Design review of an antibody Fv against a Bacteroidota dehydratase

The binder covered a surface of helix, strand and loops on 3-hydroxymyristoyl/3-hydroxydecanoyl-(acyl carrier protein) dehydratase from Bacteroidota, where hydrophobic patches lay beside acidic side chains. All structures and binding effects described here were predicted by a model and are not experimental findings.

Target sequence, possibly a single domain: MKYIPQGPPFVMIDELLRTGDTETLTAFTVREGHLFVDNGHFTEPGLMENMAQTAAAGMGKKAEDNQEPVRVGFIGAIKNWQLHRLPVIGDTLNTRISVLHQVMNAHIVQAVITCGGAPVAEAEFKIFLQEA

Starting heavy and light chains: VH: DVQLQESGPSLVKPSQTLSLTCSVTGDSISRDSWSWIRKFPGNRLEYMGYVITPYWGYYNPSLKSRISITRDTSKNQYYLDLNSVTTEDTATYYCANRLFKYWGQGTLVTVSA VL: DIVLTQSPATLSVTPGNSVSLSCRASQSVSKSLHWYQQKSHESPRLLIKYASRRASGIPSRFRGRGRGTRFRLSINSVETEDFGMYFCQQLFLALWTFGGGTKLEIK

Predicted structure:
């Protein structure tokens, strides 16, 4: 993927389905041998990484569209983490990032992962953009 | 068979920039994310950060703007630059992949006048 | 910042005896906690994934357990090659932090 240029088996996002002013939607299929697969399940660190990289892809797309440099960001906090189930090999995840607030260099986003419309995981992220 | 090797100076003067290279063989660096970790005298490990893309990465907040991690996929290398070093930056520096399955041997960097 | 506190800092043991090492997290990390061994002059080695799953090639005398904020690594019948440093690491919040380590040494 252009905004997240990692190759198999460590791809976290297969497709950037939609971007808007405050929203990003991606698709990702869990594959055998993936970095974040353990005992046939996609793990919590993997789900969080997928959420983070969905946010990064959206920010990269927006920066490109505005002809601005993309700044390095990091997750400063995770709140209201809820895990409904760990995905298994073969599951296709849809991840939606919605920007709730922006205060200075911090972005508060909601992340929701579904599989076939059913809930998988959700959280709130505080993302900080670095100057440089 | 993935192998990582750190290289760079073993002695750096205070206020200078510490620059290290991690050379990766056995796989392309584009197939993983790559991290820098350091071990201080006294055996404390500190995760320094990693990069996902040229535009997105994670840096330890304690290092703030002093740290930069970059990569060159054509050379299959990634790099650490740590600015304005002090004697407190004396440590053994390691490179590792995202989940720390593969580690380099480590390189001791001493910061001394 | 999630702080991991390992105890004891040093543990002296006679080979053949069993030990248990503690790792406490400042907030819940669920099961997203790994254990590493580092012998003198070597790189860290992954022992236990996700609190309780042994990594490939790790002997069954190493067992991990825990969830949330409290985790333990057990080594049954310590062997002479087991002496060295042991670190826990959380993988729950980005910038996966390490504990301060426990030194396992011969009594």
């Amino acid at each position: 993927m252009k905004y997240i240029p990692q190759g198999p088996p460590f791809v976290m996002i297969d497709e950037l389905l939609r971007t808007g002013d405050t929203e990003t939607l991606t698709a990702f299929t869990v594959r055998e041998g993936h970095l974040f697969v353990d005992n046939g399940h996609f793990t919590e660190p993997g789900l969080m990484e997928n959420m983070a990289q969905t946010a990064a892809a959206g920010m990269g797309k927006k920066a490109e569209d505005n002809q601005e440099p993309v700044r390095v960001g990091f997750i400063g906090a995770i709140k209201n983490w809820q895990l409904h189930r760990l995905p298994v090999i073969g599951d296709t995840l849809n991840t939606r990032i919605s920007v709730l607030h922006q205060v200075m260099n911090a972005h508060i986003v909601q992340a929701v992962i579904t599989c076939g419309g059913a809930p998988v995981a959700e959280a709130e992220f505080k993302i900080f953009l670095q100057e440089a | 068979d993935v192998q990582l090797q750190e290289s760079g100076p073993s002695l750096v003067k205070p206020s200078q920039t510490l620059s290290l290279t991690c050379s990766v063989t056995g796989d392309s660096i584009s197939r993983d994310s790559w991290s820098w970790i350091r071990k201080f005298p006294g055996n404390r490990l500190e995760y320094m950060g990693y990069v996902i893309t040229p535009y997105w990465g994670y840096y330890n907040p304690s290092l703030k703007s002093r740290i930069s991690i970059t990569r060159d996929t054509s050379k299959n290398q990634y790099y650490l630059d740590l600015n304005s070093v002090t004697t407190e930056d004396t440590a053994t520096y390691y490179c590792a992949n995202r989940l720390f399955k593969y580690w380099g041997q480590g390189t001791l960097v001493t910061v001394s006048a | 910042d999630i702080v991991l506190t390992q105890s004891p800092a040093t543990l002296s043991v006679t080979p053949g005896n069993s030990v248990s090492l503690s790792c406490r997290a400042s907030q819940s990390v669920s099961k997203s906690l790994h254990w590493y061994q580092q012998k003198s002059h070597e790189s860290p080695r992954l022992l236990i994934k996700y609190a309780s799953r042994r990594a490939s090639g790790i002997p069954s005398r190493f067992r991990g357990r825990g969830r949330g904020t409290r985790f333990r690594l057990s080594i049954n019948s310590v062997e002479t090659e087991d002496f060295g440093m042991y670190f826990c690491q959380q993988l729950f919040l980005a910038l996966w932090t390490f504990g301060g380590g426990t030194k396992l040494e011969i009594k």

Numbering runs sequentially along each chain, without an antibody scheme. Binder residues are introduced as heavy-chain or light-chain, and the residues they contact belong to the target. Each trial was compared with the parent, the best design up to that point.

1. Heavy-chain Gly57, which grazed Gly73 and Phe74, was changed to Ser, and light-chain Ala94, which had no steady contact, to Leu. Put simply, the pair was predicted to tighten binding, and it became the parent. Ser57 formed a backbone hydrogen bond with Gly73, while Leu94 reached Met48 and Ile78. Pairing with the strand and covering a hydrophobic patch could both have helped.

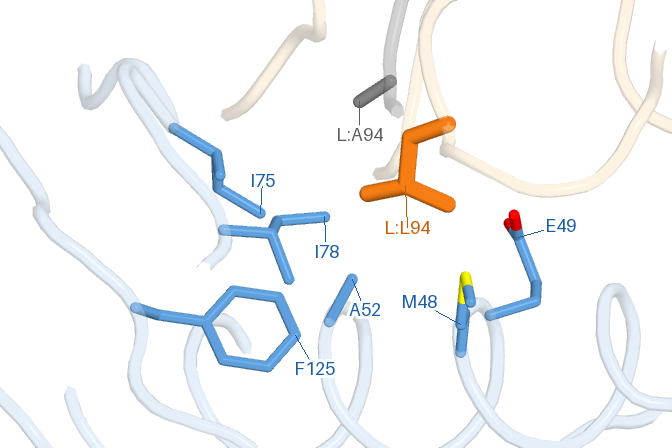
Light-chain Ala94 to Leu near Met48 and Ile78, with the old side chain gray, the new one orange and target residues blue. Here and below, any dashes link polar atoms that lie close in one sampled model; the discussion ignores those that don't recur across predictions.

2. The changes were heavy-chain Ser30 to Lys, heavy-chain Arg31 to His and light-chain Leu94 to Asn. Ser30 and Arg31 had hydrogen-bonded to the backbone of Gly7 and Pro8, respectively, and Leu94 had covered Met48 and Ile78. This binder was predicted to stick worse than the parent and was dropped. Both hydrogen bonds disappeared and the polar Asn94 only skimmed Ile75 and Ile78, so either site could have been responsible.

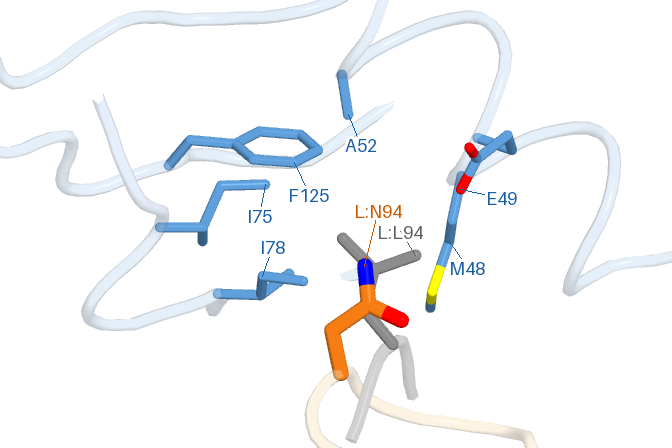
Light-chain Leu94 to Asn near Met48, Ile75 and Ile78.

3. Heavy-chain Pro54, in faint contact with Pro5, became Phe. Heavy-chain Tyr55, which lay against Val70 and bonded to Gly73 through its backbone, became Gly. The predicted result was a probable wash, and the parent stayed. Phe54 found Tyr3 and Ala57 while Gly55 gave up both of the tyrosine's contacts, so a gain may have offset a loss.

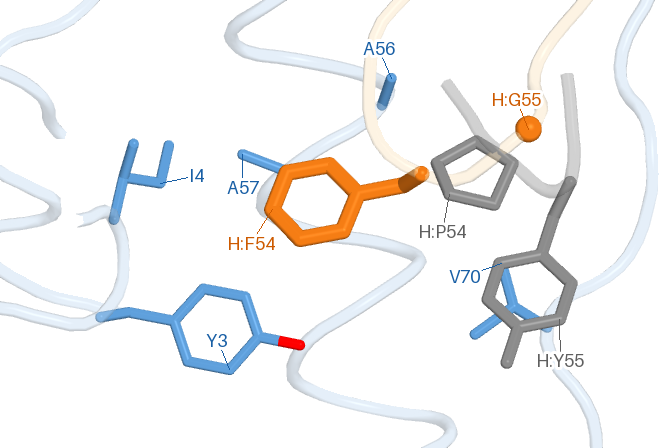
Heavy-chain Pro54 to Phe and Tyr55 to Gly near Tyr3, Ala57 and Val70, with the old binder laid onto the new pose.

4. The changes were heavy-chain Tyr55 to Arg, heavy-chain Tyr58 to Val and light-chain Leu93 to Ser. The old side chains had rested on Val70, Ile75 and Met48, respectively. Together the changes were predicted to make the binder stick more tightly, and they were carried forward. Arg55 kept the Gly73 bond and spanned Val70 and Val72, and heavy-chain Ser57 added a backbone bond to Ile75. The smaller residues at 58 and 93 lost packing but may have let the binder settle against the strand.

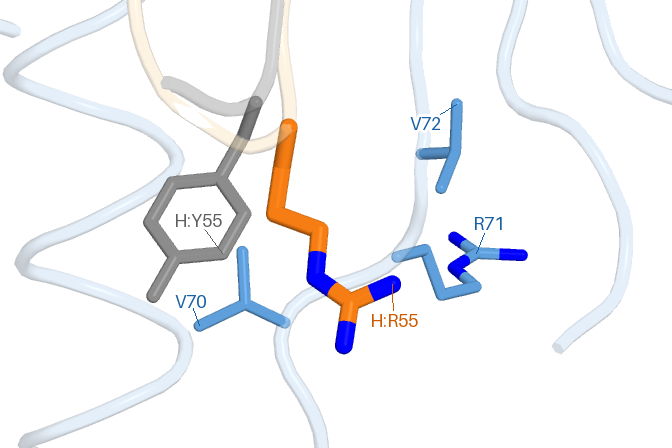
Heavy-chain Tyr55 to Arg near Val70, Arg71 and Val72 of the target.

5. Heavy-chain Tyr50, hydrogen-bonded to Glu49, became Asn. Light-chain Leu91, on Pro45, became His, and light-chain Phe92, on Met48 and Trp81, became Val. The binder bearing these changes was predicted to stick far worse than the parent and was set aside. His91 still met Pro45, but Val92 lost Met48 and Asn50 made no steady contact. Asparagine was probably too short to reach Glu49, though its share of the loss was not isolated.

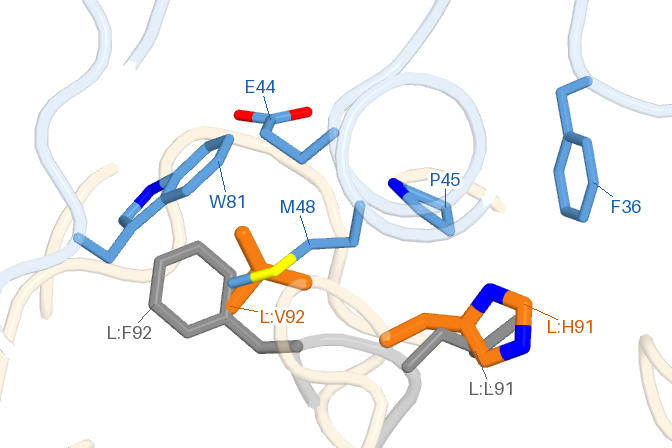
Light-chain Phe92 to Val and Leu91 to His near Pro45, Met48 and Trp81.

6. Heavy-chain Leu99, on Leu35 and Phe36, was changed to Met. Light-chain Leu94, by then nestled among Met48, Ala52, Ile75, Ile78 and Phe125, was changed to Asn. The prediction was a large impairment, so the parent stood. Met99 kept both partners, whereas Asn94 retained only Ile78 and added a hydrogen bond to the Gly76 backbone. As in trial 2, an amide seemed a poor substitute for leucine in this hydrophobic pocket.

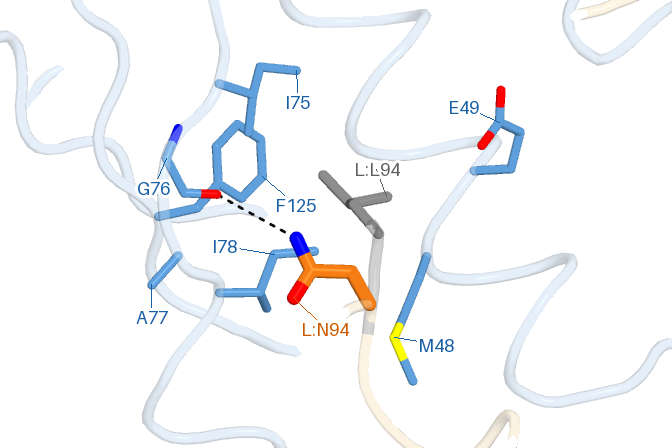
Light-chain Leu94 to Asn near Met48, Gly76, Ile78 and Phe125.

7. Heavy-chain Trp56 became Leu and light-chain Leu91, on Pro45, became Phe. The tryptophan had touched Ala56, Met59, Gly73 to Ile75, Ile127 and Leu129. Put simply, the binder was expected to stick about as before, and the parent was retained. Leu56 lost Ile127 and Leu129 but kept the rest and added Ala55, while Phe91 stayed on Pro45. Both sites apparently tolerated another hydrophobic shape, unless the effects cancelled.

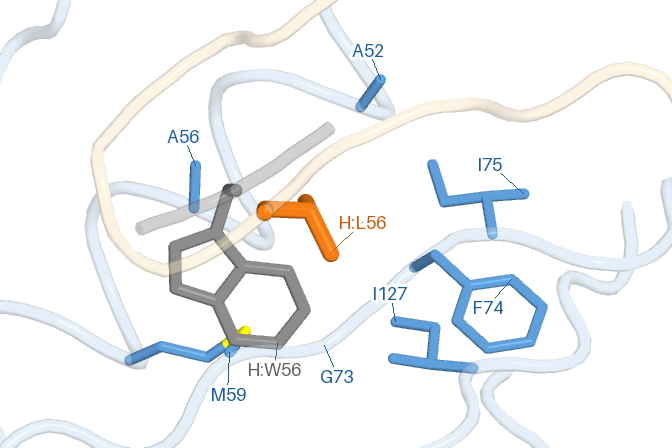
Heavy-chain Trp56 to Leu near Ala56, Met59, Phe74 and Ile127.

8. Heavy-chain Arg55, lying across Val70 and Val72, was changed to Gly, and light-chain Trp96, on Phe36, to Leu. This binder was predicted to stick worse than the parent and was not kept. Gly55 preserved the backbone bond to Gly73 but had no side chain to cover the valines, and Leu96 fell out of contact. Lost packing was the likely cost, with no Phe54 to compensate as it may have in trial 3.

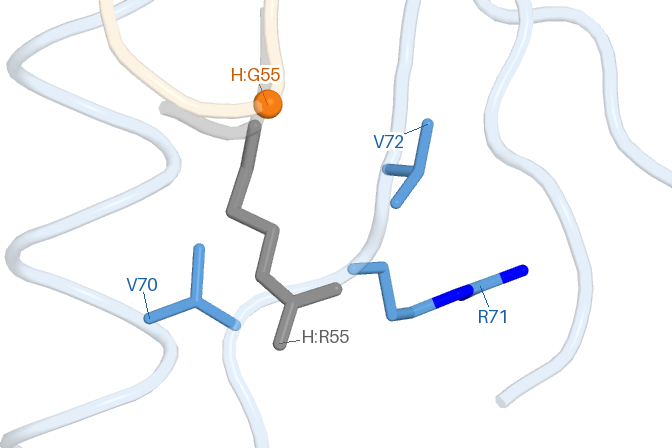
Heavy-chain Arg55 to Gly near Val70 and Val72.

9. Heavy-chain Ser33, which hydrogen-bonded to Gln6 and touched Phe10, became Ile, and light-chain Leu91, on Pro45, became Glu. The model indicated a probable impairment, and the parent remained. Ile33 spread onto Leu35 and Phe36 but could not make the Gln6 bond. Glu91 still met Pro45, placing a negative charge near the target's Glu44, which may also have hurt.

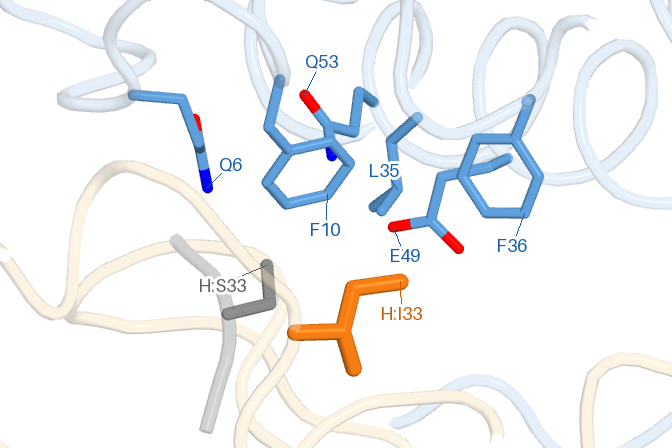
Heavy-chain Ser33 to Ile near Gln6, Phe10, Leu35 and Phe36.

10. Heavy-chain Ser30, now only brushing Pro5 to Gly7, was changed to Thr, and heavy-chain Phe100, without steady target contact, to Leu. The pair was predicted to make the binder stick more tightly and became the parent. Thr30 restored the backbone bond to Gly7, and heavy-chain Arg31 regained Pro9. The branched threonine may have steadied the loop. Leu100 stayed clear of the target, so any contribution from it was probably indirect.

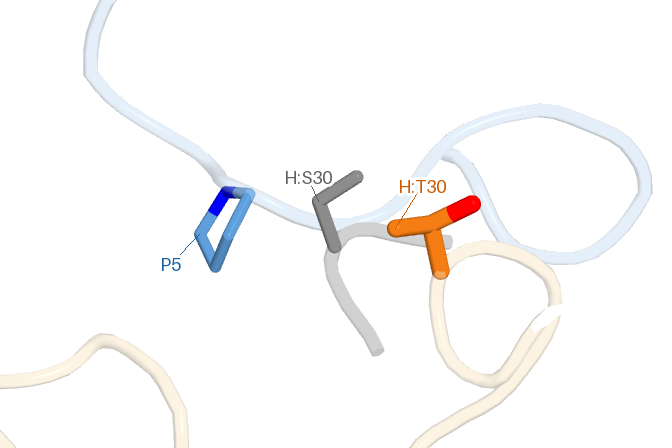
Heavy-chain Ser30 to Thr near Pro5.

11. The changes, all heavy-chain, were Ser33 to Val, Val58 to Leu and Leu99 to Tyr. Ser33 had engaged Gln6 and Phe10, Val58 had grazed Ile75, and Leu99 had covered Leu35 and Phe36. The resulting binder was predicted to stick worse than the parent and was discarded. Leu58 packed against Ile75 and Tyr99 added a hydrogen bond to the Leu35 backbone, but Val33 lost both partners. Backbone bonds from heavy-chain Ile52 to Gln6 and Arg55 to Gly73 also vanished, suggesting that the added bulk unsettled the fit.

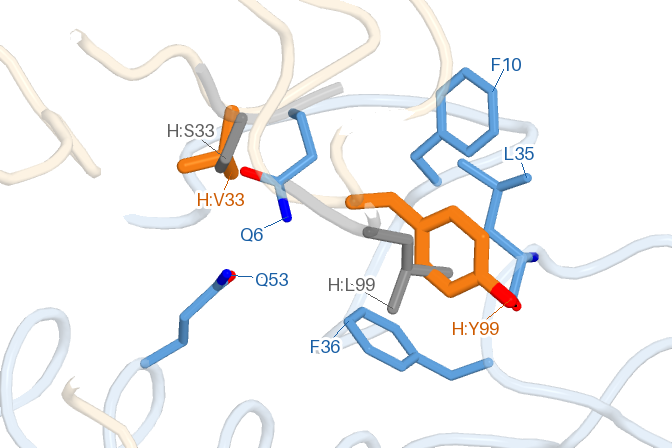
Heavy-chain Leu99 to Tyr and Ser33 to Val near Gln6, Phe10, Leu35 and Phe36.

12. Heavy-chain Ile52, which lay on Gln53 and Ile75 and bonded to Gln6 through its backbone, became His. Heavy-chain Pro54 and Val58, just touching Pro5 and Ile75, became Phe and Trp, respectively. The predicted outcome was a large impairment, leaving the parent in place. His52 hydrogen-bonded to Glu49 and Gln53 and both new aromatics found packing, but the pose shifted and heavy-chain Thr30 lost Gly7. Three larger side chains in one loop may have been too many to fit.

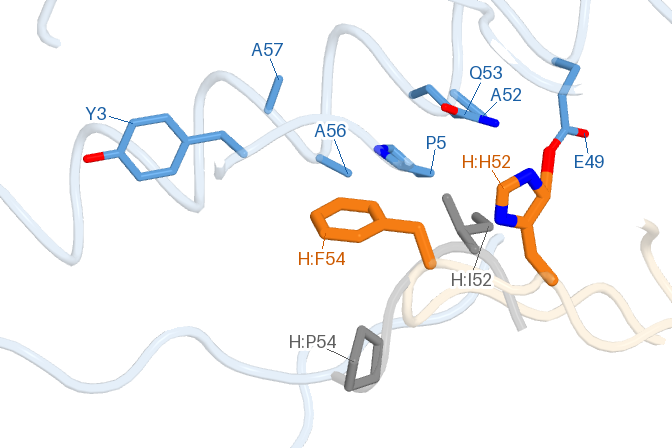
Heavy-chain Ile52 to His and Pro54 to Phe near Tyr3, Pro5, Glu49 and Gln53.

13. Heavy-chain Arg55, engaged with Val70, Val72 and Gly73, was changed to Leu, and light-chain Phe92, on Met48 and Trp81, to Tyr. Put simply, the changes were predicted to loosen binding, and neither was kept. Tyr92 traded Met48 for Glu44. Leu55 held only Val70 and lost the Gly73 bond, hinting that arginine's reach suited this spot better than a shorter hydrophobic group.

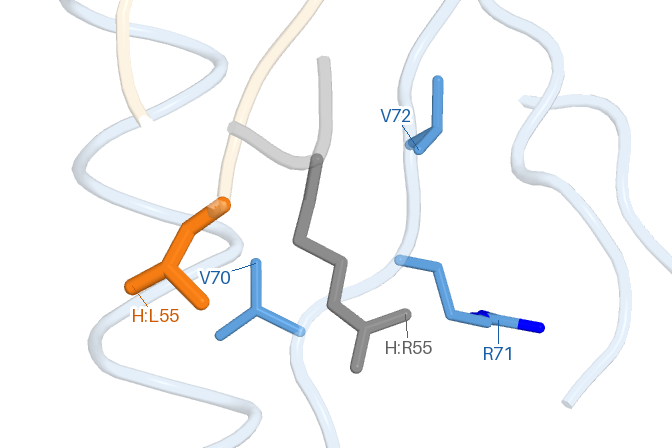
Heavy-chain Arg55 to Leu near Val70 and Val72.

14. The changes were heavy-chain Pro54 to Glu, light-chain Phe92 to Ser and light-chain Trp96 to Tyr. Pro54 had grazed Pro5, Phe92 had covered Met48 and Trp81, and Trp96 no longer had a steady contact. This binder was predicted to stick better than the parent and replaced it. Ser92 hydrogen-bonded to Glu44, while Glu54 and Tyr96 made no steady contact. Heavy-chain Tyr59 gained a backbone bond to Ile75, and heavy-chain Asp32 and Arg71 bonded to Gln6. The gain may have come from this broader reseating, which no single change clearly explained.

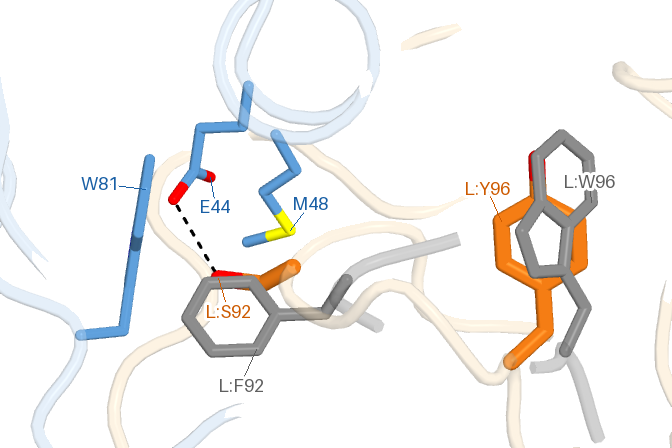
Light-chain Phe92 to Ser and Trp96 to Tyr near Glu44, Met48 and Trp81.

15. Heavy-chain Ser57, whose backbone bonded to Gly73 and Ile75, became Pro, and light-chain Leu91, on Pro45, became Phe. The prediction was a large impairment, and the parent stood. Phe91 kept Pro45, but Pro57 merely rested on Phe74, and the Ile75 bond from heavy-chain Tyr59 also broke. Proline lacks a backbone NH for strand pairing and was the likelier cause, since Phe91 had appeared tolerable in trial 7.

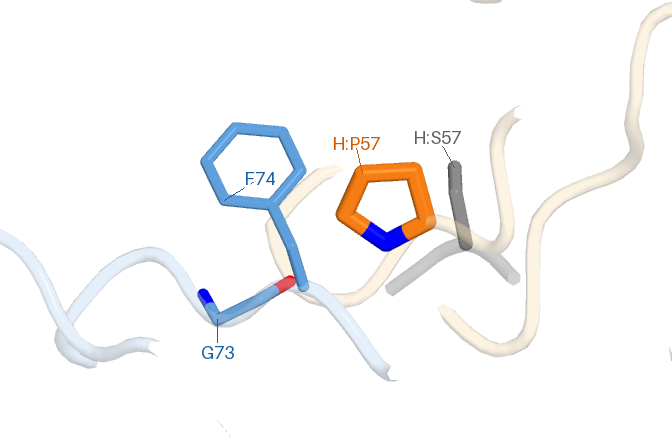
Heavy-chain Ser57 to Pro near Gly73 and Phe74.

16. Heavy-chain Ser33, on Phe10, was changed to Ala, and light-chain Leu91, on Pro45, to Gln. The pair was predicted to make the binder stick far less tightly and was dropped. Ala33 kept Phe10, Gln91 only skimmed Glu44 and Pro45, and light-chain Tyr50 lost its hydrogen bond to Thr43. These modest differences did not explain so large a fall.

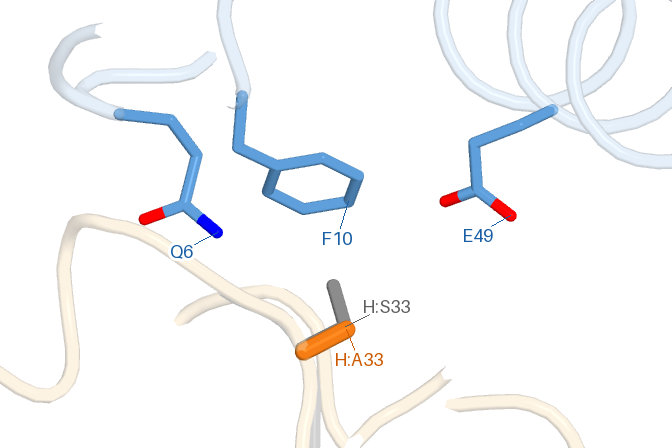
Heavy-chain Ser33 to Ala near Gln6, Phe10 and Glu49.

17. Heavy-chain Ser33, on Phe10, became Gly, and heavy-chain Val58, now on Ile75, became Ile. Light-chain Tyr50, which lay on Asp38, Thr43 and Pro45 and hydrogen-bonded to Thr43, became Leu. This binder was predicted to stick far worse than the parent and was not kept. Ile58 held Ile75, but Leu50 lost Pro45 and the hydrogen bond, and Gly33 hardly reached Phe10. Nearby heavy-chain bonds to Gln6 and Pro8 also broke, perhaps because glycine loosened that loop.

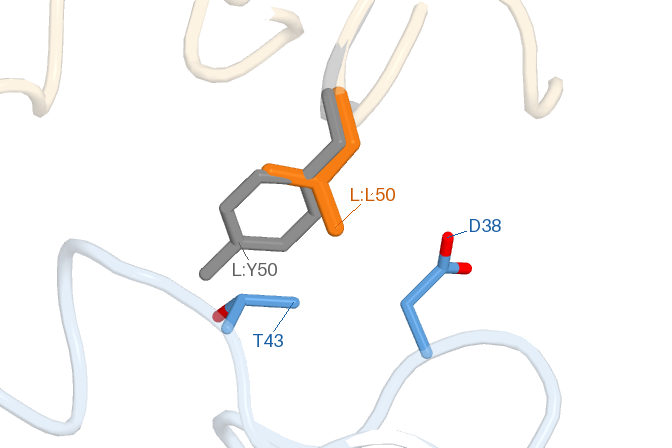
Light-chain Tyr50 to Leu near Asp38 and Thr43, with the old binder laid onto the new pose.

The best design came from trial 14 and carried the changes from trials 1, 4 and 10 as well. It was predicted to bind far better than the start, with a confidently modelled interface.

Final sequences: VH: DVQLQESGPSLVKPSQTLSLTCSVTGDSITRDSWSWIRKFPGNRLEYMGYVITERWSVYNPSLKSRISITRDTSKNQYYLDLNSVTTEDTATYYCANRLLKYWGQGTLVTVSA VL: DIVLTQSPATLSVTPGNSVSLSCRASQSVSKSLHWYQQKSHESPRLLIKYASRRASGIPSRFRGRGRGTRFRLSINSVETEDFGMYFCQQLSSLLYTFGGGTKLEIK

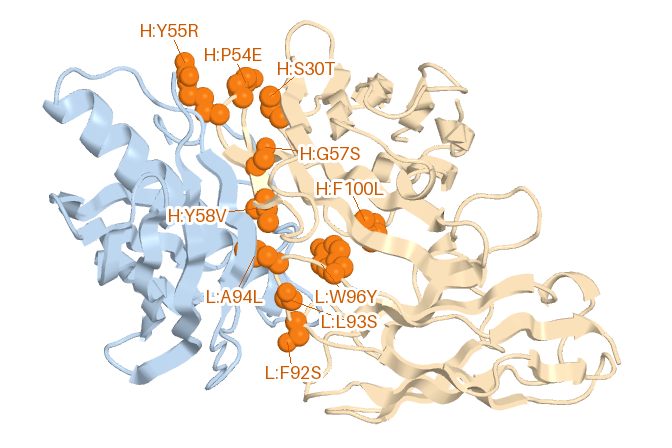
The final complex, with the target pale blue, the binder pale orange and side chains that differ from the start as orange spheres.

Because changes always came in groups, the preferences at single positions remain inferences. The predictions favored backbone pairing with the target's Gly73 to Ile75 strand through heavy-chain Arg55, Ser57 and Tyr59, with a long side chain at 55 and no proline at 57. Along the Gln6 to Phe10 loop they favored heavy-chain Thr30, Arg31 and the small, polar Ser33, every replacement of which appeared in a design predicted to be weaker.

Hydrophobic side chains were favored at light-chain 94 against Met48, light-chain 91 against Pro45, heavy-chain 56 against Met59 and heavy-chain 99 against Leu35 and Phe36. The target's acids were met by hydrogen-bond donors and positive charges: heavy-chain Tyr50 and Arg98 at Glu49, light-chain Ser32 and Ser92 at Glu44, and light-chain Lys49 and Arg53 at Asp38. The predictions argued against polar residues at light-chain 91 and 94, shortening Tyr50 in either chain, and enlarging heavy-chain 52, 54 and 58 together.